# Designing a nanobody against a Schizophyllaceae expressed protein

The target is an expressed protein from Schizophyllaceae, or possibly one domain of it: MPCAFRLSVIVGPHLPNFGREGYAPTDLDWIHKDVDRDADVYLRVFRATEGGPSGNHWSADWRVGAMADGPMLAGLSAIRKLEVQQDPGHTHLTNWGPRTGMVDMMTAAAQDAFFLGRLSLPQRKHLERIAAWEPVRVPDGIWNCQHWLKSVLKKAVEAGLLEAETVARAVTAAAMVPNRKVTQAERDLGKNRYIL

The starting nanobody, numbered sequentially: QVQLVESGGGSVQPGESLRLSCQASGRGFIIIGMAWYRQAPGKQRELVARIFDDGSTTYGDSAWGRFTISRDNTRNTVYLQMTSLNVEDTAVYYCNGLVLRLDFGGRQFDYWGRGTQVTVSS

Backbone model:
């Protein structure tokens, strides 16, 4: 399995196999199942510490599992997320397909979430299929996770899953989200936070 | 960055016990779970056991009843206690960490250790 595409080759701008190499990140779907009822889907911005708004990470996501309707206790929520991500040690983005993971709604970008639409489970499954097949570009210093998600959202509008004006408002708002600094308390968490 | 270091691997005879350790180090993250995976020659990497930050655990089929995952809050360390080992348990055992990185907006990442060899030979 090649670990990287050669940029000087005649192949197109997309990575083979969606950039997948090594082992897939953990998917928590087996314990935090999606639910058969309508859910609000958000464009979520994860603030970076530098690079301006274009340095921030974007995902499209919704709450899942037993906590999908419940209060936000302990600060963690399970989300089904649509994103591309640069895995540790890689020099490119990878589309691993839709995955379920945790987000800390008290320290993560819970407040930087912009409504995309209220979708039924079948509609969310359709959105997942769109995202699962969205290509990843060979790194060029410009194209990033935000461009990837904009392309997914455009196709979702074309498929009738999302409203064009709603998506436009969300994208505009997300593009204005600034970076943030990590507080000293947050920097010390790993030191004082055991998996215990 | 987050770093995971395994220790405690080695060679043992069938029926014996072994304890693996995985220590997480670094700053600016929340660990939400840690796990042990293993990969035997010619086989795919498989889950052995996982423990989450609330103490809940999950075991893979190969580990059920023989292996115990636990944690030590004072040492930032997760253990895998293996008992009744047999030759089919021979593998490289890898520590996996599920973390939220605060310098990347609290996004979830998987981190892996380099692995430790466990050999069970008759």
């Amino acid at each position: 399995m090649p670990c990287a595409f050669r940029l000087s080759v005649i192949v197109g701008p997309h990575l083979p196999n969606f950039g997948r190499e090594g082992y897939a990140p953990t998917d928590l779907d087996w314990i935090h199942k999606d639910v058969d009822r309508d859910a609000d889907v958000y464009l979520r911005v994860f603030r970076a510490t530098e690079g301006g708004p274009s340095g921030n990470h974007w995902s499209a996501d919704w709450r899942v599992g037993a906590m999908a309707d419940g209060p936000m206790l302990a600060g963690l929520s399970a989300i089904r997320k649509l994103e591309v991500q640069q895995d540790p040690g890689h020099t490119h983005l990878t589309n691993w397909g839709p995955r379920t993971g945790m987000v800390d709604m008290m320290t993560a970008a819970a407040q930087d979430a912009f409504f995309l639409g209220r979708l039924s489970l079948p509609q969310r499954k359709h959105l997942e299929r769109i995202a699962a097949w969205e290509p990843v570009r060979v790194p060029d210093g410009i194209w990033n996770c935000q461009h990837w998600l904009k392309s997914v959202l455009k196709k979702a509008v074309e498929a009738g899953l999302l409203e064009a004006e709603t998506v436009a408002r969300a994208v505009t708002a997300a593009a204005m989200v600034p970076n943030r600094k990590v507080t000293q308390a947050e920097r010390d968490l790993g030191k004082n936070r055991y998996i215990l | 960055q987050v770093q995971l270091v395994e220790s405690g691997g080695g060679s043992v005879q069938p029926g014996e016990s072994l304890r693996l350790s995985c220590q997480a180090s670094g700053r600016g993250f929340i660990i939400i779970g840690m796990a042990w995976y293993r990969q035997a020659p010619g086989k795919q990497r498989e889950l052995v056991a996982r423990i989450f930050d609330d103490g809940s655990t999950t075991y893979g089929d190969s580990a059920w009843g023989r292996f115990t995952i636990s944690r030590d809050n004072t040492r930032n360390t997760v253990y895998l206690q293996m008992t009744s080992l047999n030759v089919e348990d021979t593998a490289v055992y890898y520590c996996n960490g599920l973390v939220l990185r605060l310098d990347f907006g609290g996004r979830q990442f998987d981190y892996w250790g380099r692995g430790t060899q466990v050999t069970v030979s008759s």

All structures and binding effects here are computed predictions, untested by experiment.

## The CDR3 loop

Problem: Binder Leu102 rests against target Glu186 and Leu189. After L102Q, how well does the nanobody bind?

Solution: About as well as before, by prediction, so the parent sequence stays. Gln102 keeps both contacts and hydrogen-bonds to target Asp104, Thr107 and Arg180. The cost of shedding water may cancel these gains.

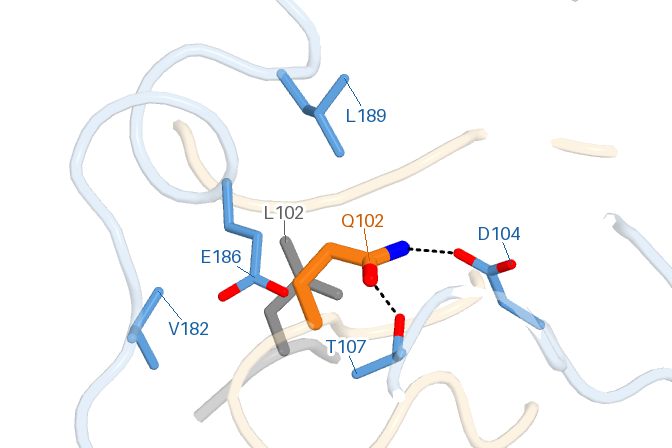
L102Q, with the old side chain gray, the new one orange, and target residues including Asp104, Thr107 and Leu189 blue. In every panel, a dashed line is a polar contact in that particular model; the text goes by what most predictions agree on, which may be fewer bonds.

Problem: Binder Gln108 hydrogen-bonds to the backbone of target Met102. Would I regret ordering Q108N?

Solution: No, predicted binding improves, and this mutant becomes the parent sequence. Asn108 keeps the bond, while its backbone and neighboring Arg107 both hydrogen-bond to target Gln85. The shorter amide may seat the loop closer.

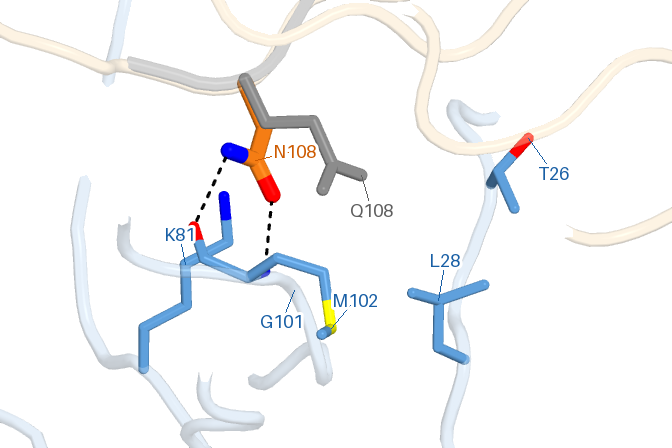
Q108N beside target Lys81, Gly101 and Met102.

Problem: Binder Gly105 grazes target Phe46, Arg47, Thr107 and Ala109. Does G105N make a worse binder than the parent sequence?

Solution: No, it is predicted to bind about the same, and is not kept. Asn105 lies against target Phe46 and Arg180, suggesting room for a modest side chain.

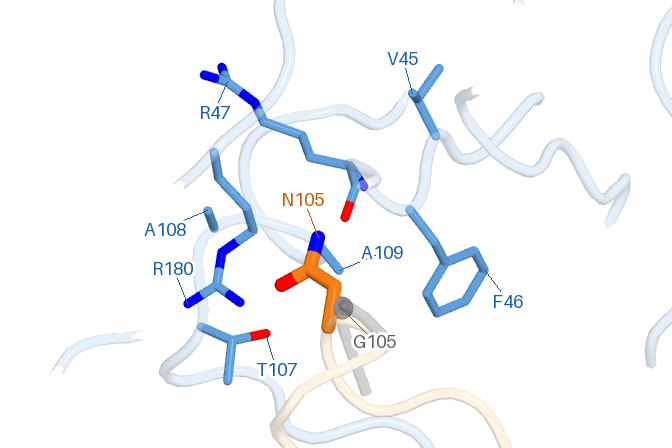
G105N near target Phe46, Arg47 and Arg180.

## CDR3 with CDR1 and CDR2

Problem: Binder Ile31 skims target residues 194–196, and binder Leu98 contacts target Thr26 and Leu28. What is the impact of I31W with L98T?

Solution: Computed binding strength decreases. The nanobody shifts, Trp31 finds no stable partner, and Thr98 hydrogen-bonds to target Thr26 but loses Leu28. Either lost nonpolar contact or tryptophan's bulk could be responsible.

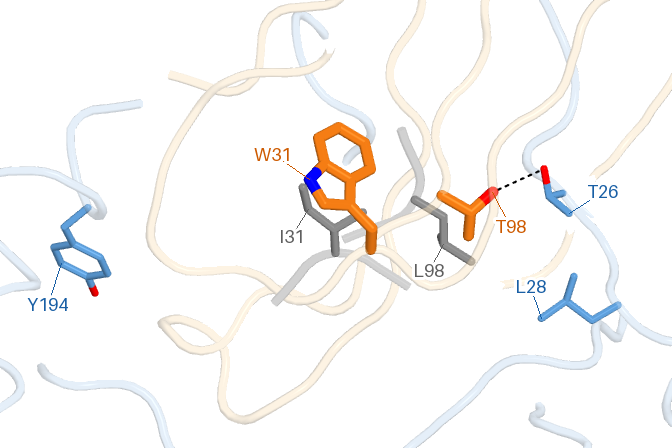
L98T and I31W with target Thr26, Leu28 and Tyr194.

Problem: Binder Ile51 has no lasting target contact, while Phe109 meets target Gln85 and Pro88. How well does the I51Y, F109Y mutant bind?

Solution: Less well than before, in the model. Tyr109 keeps the same partners and Tyr51 gains none, so the contacts do not explain the decline.

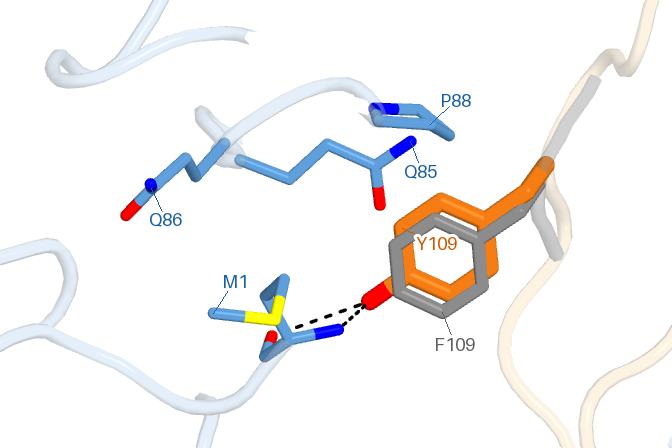
F109Y beside target Gln85, Gln86 and Pro88.

Problem: Binder Gly26 brushes target Lys191, and binder Gly105 skirts target Phe46 and Arg47. Would I regret ordering G26A with G105I?

Solution: Probably; predicted binding gets much worse. No reliable bound arrangement emerges, leaving no contacts to interpret. Branched isoleucine may strain a turn that tolerates asparagine, though Ala26 could also contribute.

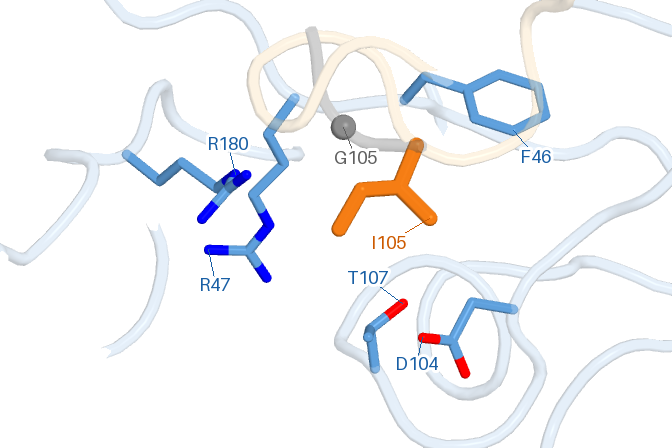
G105I with target Phe46, Arg47 and Arg180.

Problem: Binder Asp53 touches target Leu196 and shares a backbone hydrogen bond with it; binder Thr58 just reaches target Trp30. Do D53I and T58N make a worse binder?

Solution: No, this mutant is predicted to bind better and becomes the parent sequence. Ile53 meets target Leu73 and Tyr194, Asn58 settles against target Trp30, and binder Phe52 and Asp54 also reach Leu73. Isoleucine plausibly suits this nonpolar patch better than a charge, but neither replacement is tested alone.

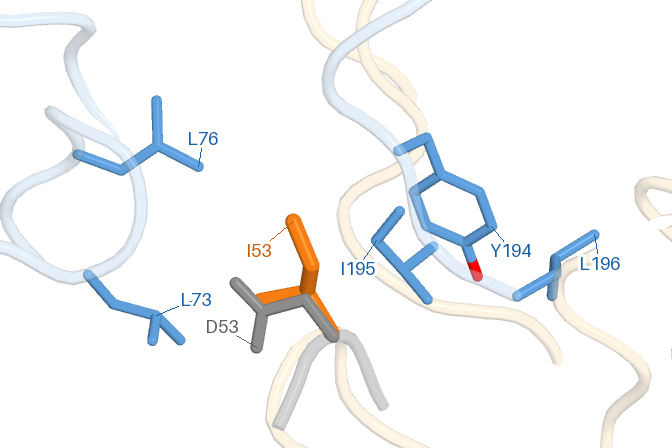
D53I among target Leu73, Leu76, Tyr194 and Leu196.

Problem: Binder Phe109 contacts target Gln85 and Pro88; binder Asp110 lies against target Pro25 and Thr26, hydrogen-bonding to the latter. How do F109L and D110Y affect binding strength?

Solution: It falls sharply in the prediction, and the nanobody cannot be placed with confidence. Losing a ring at 109 or crowding one into 110 may disrupt this stretch.

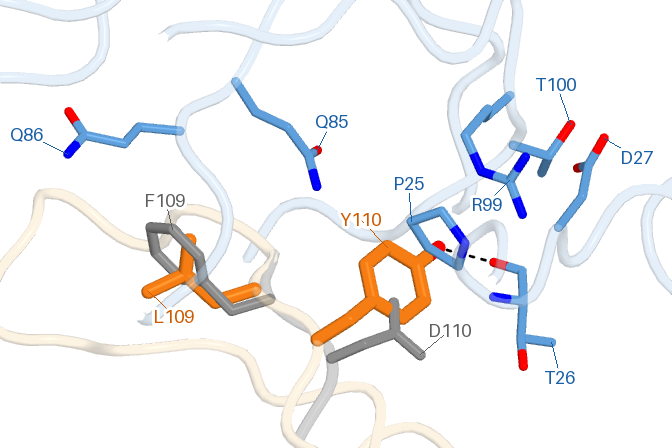
D110Y and F109L with target Pro25, Thr26 and Gln85.

Problem: Binder Ile30 touches target Leu76, Gly190 and Arg193. After I30Y, how well does the nanobody bind?

Solution: About as well as before, by prediction, so Ile30 stays. Tyr30 moves to target Leu189, which also gains a backbone hydrogen bond with binder Gly28. Contacts lost in CDR2 and CDR3 may offset this.

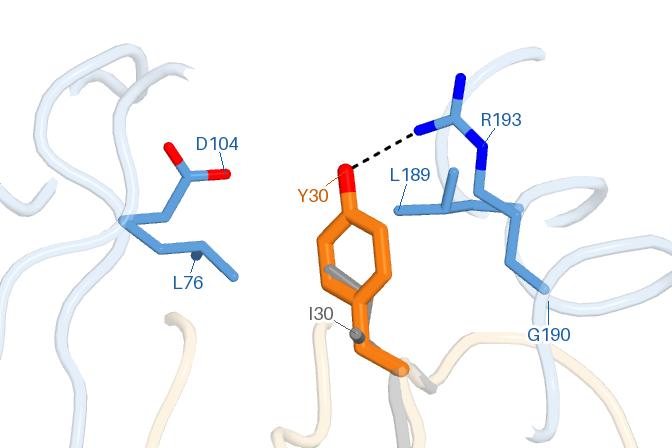
I30Y near target Leu76, Leu189 and Arg193.

Problem: Binder Leu98 sits against target Thr26 and Leu28. Would I regret ordering L98I?

Solution: Probably; modeled binding gets worse. Ile98 keeps both partners, but contacts elsewhere rearrange, with gains at target Leu189 and Ile195 and losses at Leu73, Val182 and Arg193. Branching nearer the backbone may alter how the nanobody sits.

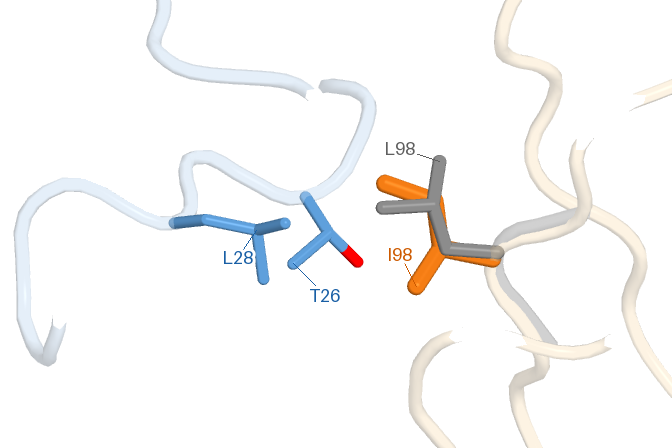
L98I beside target Thr26 and Leu28.

Problem: Binder Ile53 contacts target Leu73 and Tyr194, while binder Gly105 lightly touches the target around Phe46. Is the I53S, G105F mutant worse than the parent sequence?

Solution: Yes, it is predicted to bind far worse. Ser53 touches target Leu196 instead, CDR2 contacts with Leu73 disappear, and Phe105 meets target Arg47 and Arg180. Lost nonpolar packing, bulk at 105, or both may explain it.

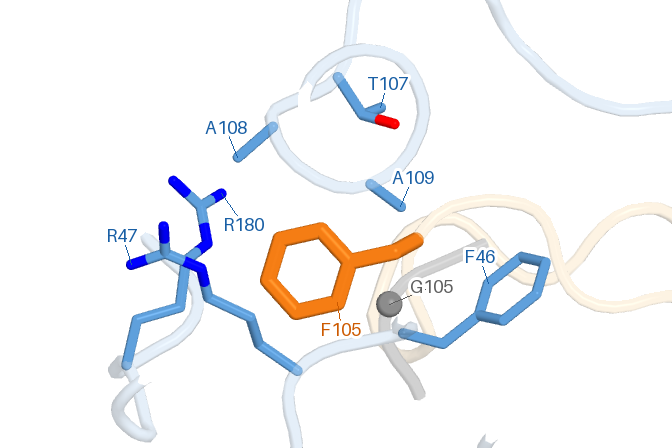
G105F with target Phe46, Arg47 and Arg180.

Problem: Binder Asp54 leans on target Leu73, and binder Gly106 grazes target Phe46 and Met102. What is the impact of D54L with G106A?

Solution: Predicted binding strength decreases. Leu54 adds target Asp69 and Ala106 makes only glancing contacts, while binder Leu100 and Asp103 lose target Asp104 and Val182. The loop may need glycine's flexibility, or leucine may be a poor neighbor for an acid.

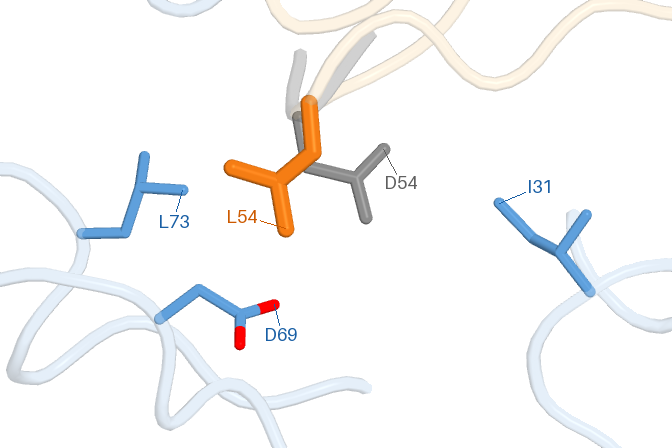
D54L near target Ile31, Asp69 and Leu73.

## Around target Thr26, Trp30 and Met102

Problem: Binder Arg50 rests on target Trp30, which binder Thr57 only brushes. After R50W and T57W, how well does the nanobody bind?

Solution: It is expected to bind less well. Trp50 contacts target Leu28 and Trp30, but binder Phe52 loses Trp30, and Trp57 finds no steady partner. The new ring at 50 may displace its neighbor.

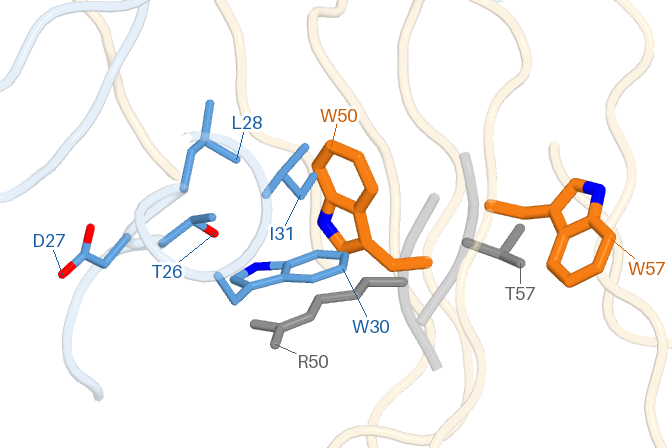
R50W and T57W with target Leu28, Trp30 and Ile31.

Problem: Binder Gly28 skims target Glu186 and Arg187, and binder Asn96 hydrogen-bonds to target Thr26. Would I regret ordering G28W with N96L?

Solution: Probably; computed binding gets worse. Trp28 lies against target Arg187, while Leu96 scarcely reaches Thr26. Leucine's side chain cannot hydrogen-bond, a loss that may outweigh the new packing.

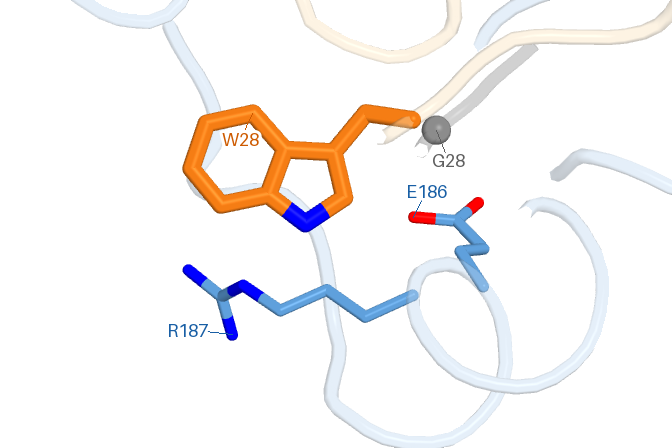
G28W beside target Glu186 and Arg187.

Problem: Binder Phe52 touches target Leu28, Trp30, Ile31, His32, Leu73 and Met102. Binder Asp110 contacts target Pro25 and hydrogen-bonds to Thr26's backbone and side chain. Do F52V and D110T make a worse binder?

Solution: No, predicted binding is better, and both replacements enter the parent sequence. Val52 retains only target Trp30, Thr110 keeps Pro25 and the bond to Thr26's backbone, and binder Ile53 gains target Leu76. The mostly thinner contacts do not explain the gain; relieved crowding or removal of a partly buried charge might.

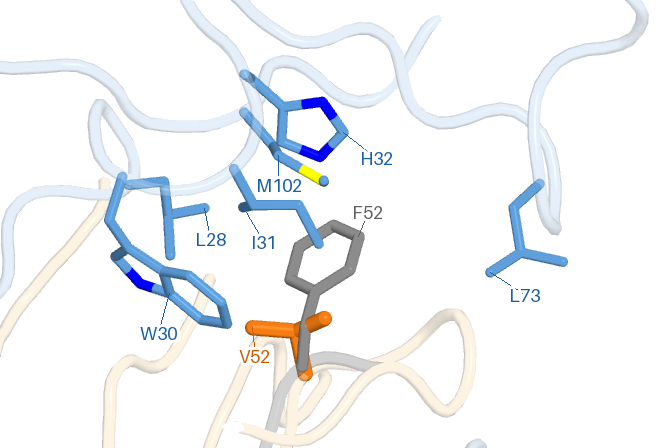
F52V among target Leu28, Trp30, Leu73 and Met102.

Problem: Binder Phe29 grazes target Gly190 and Arg193, and binder Asn108 hydrogen-bonds to target Gln85 and Met102. How do F29H and N108Y affect binding strength?

Solution: Predicted strength drops greatly, with no dependable model of the complex. Tyrosine may be too large for a site that accepts glutamine and prefers asparagine, although His29 cannot be excluded as a cause.

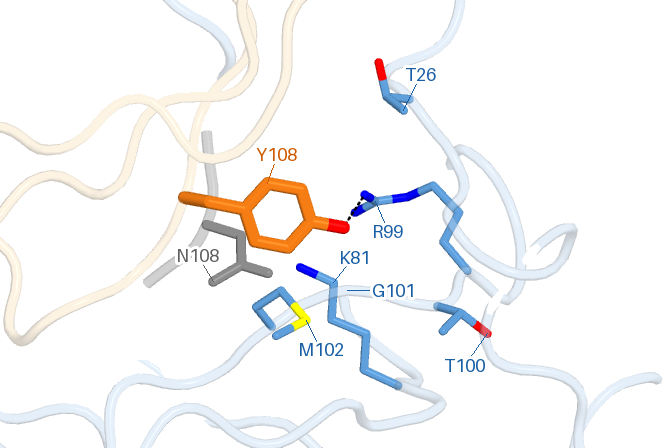
N108Y with target Lys81, Gly101 and Met102.

## The whole interface

The best design carries F52V, D53I, T58N, Q108N and D110T. It has a confidently modeled interface and is predicted to bind far better than the starting nanobody.

Its sequence: QVQLVESGGGSVQPGESLRLSCQASGRGFIIIGMAWYRQAPGKQRELVARIVIDGSTNYGDSAWGRFTISRDNTRNTVYLQMTSLNVEDTAVYYCNGLVLRLDFGGRNFTYWGRGTQVTVSS

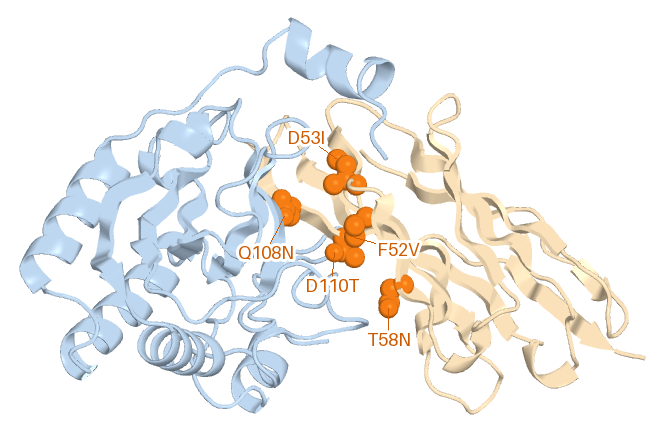
The final complex, with the target pale blue, the binder pale orange and side chains that differ from the start as orange spheres.

In CDR3, the predictions favor a short amide at binder position 108, bonding to target Met102 and Gln85; this is the only gain traced to a single replacement. Along target Pro25, Thr26 and Leu28, they favor leucine at 98 and, on evidence from paired replacements, small hydrogen-bonding residues at 96 and 110. Binder Arg107, Phe109 and Tyr111 remain in place, together covering target Phe46, His57, Gln85 and Pro88.

In CDR2, the favored combination puts nonpolar Ile53 against target Leu73, Leu76, Met102 and Ile195, with binder Arg50, compact Val52 and Asn58 around target Trp30.

The predictions disfavor isoleucine at binder position 98. Paired replacements also suggest avoiding large hydrophobic residues at 105, tyrosine at 108 or 110, and tryptophans added to CDR1 or CDR2. Extra contacts alone do not reliably improve predicted binding to this target.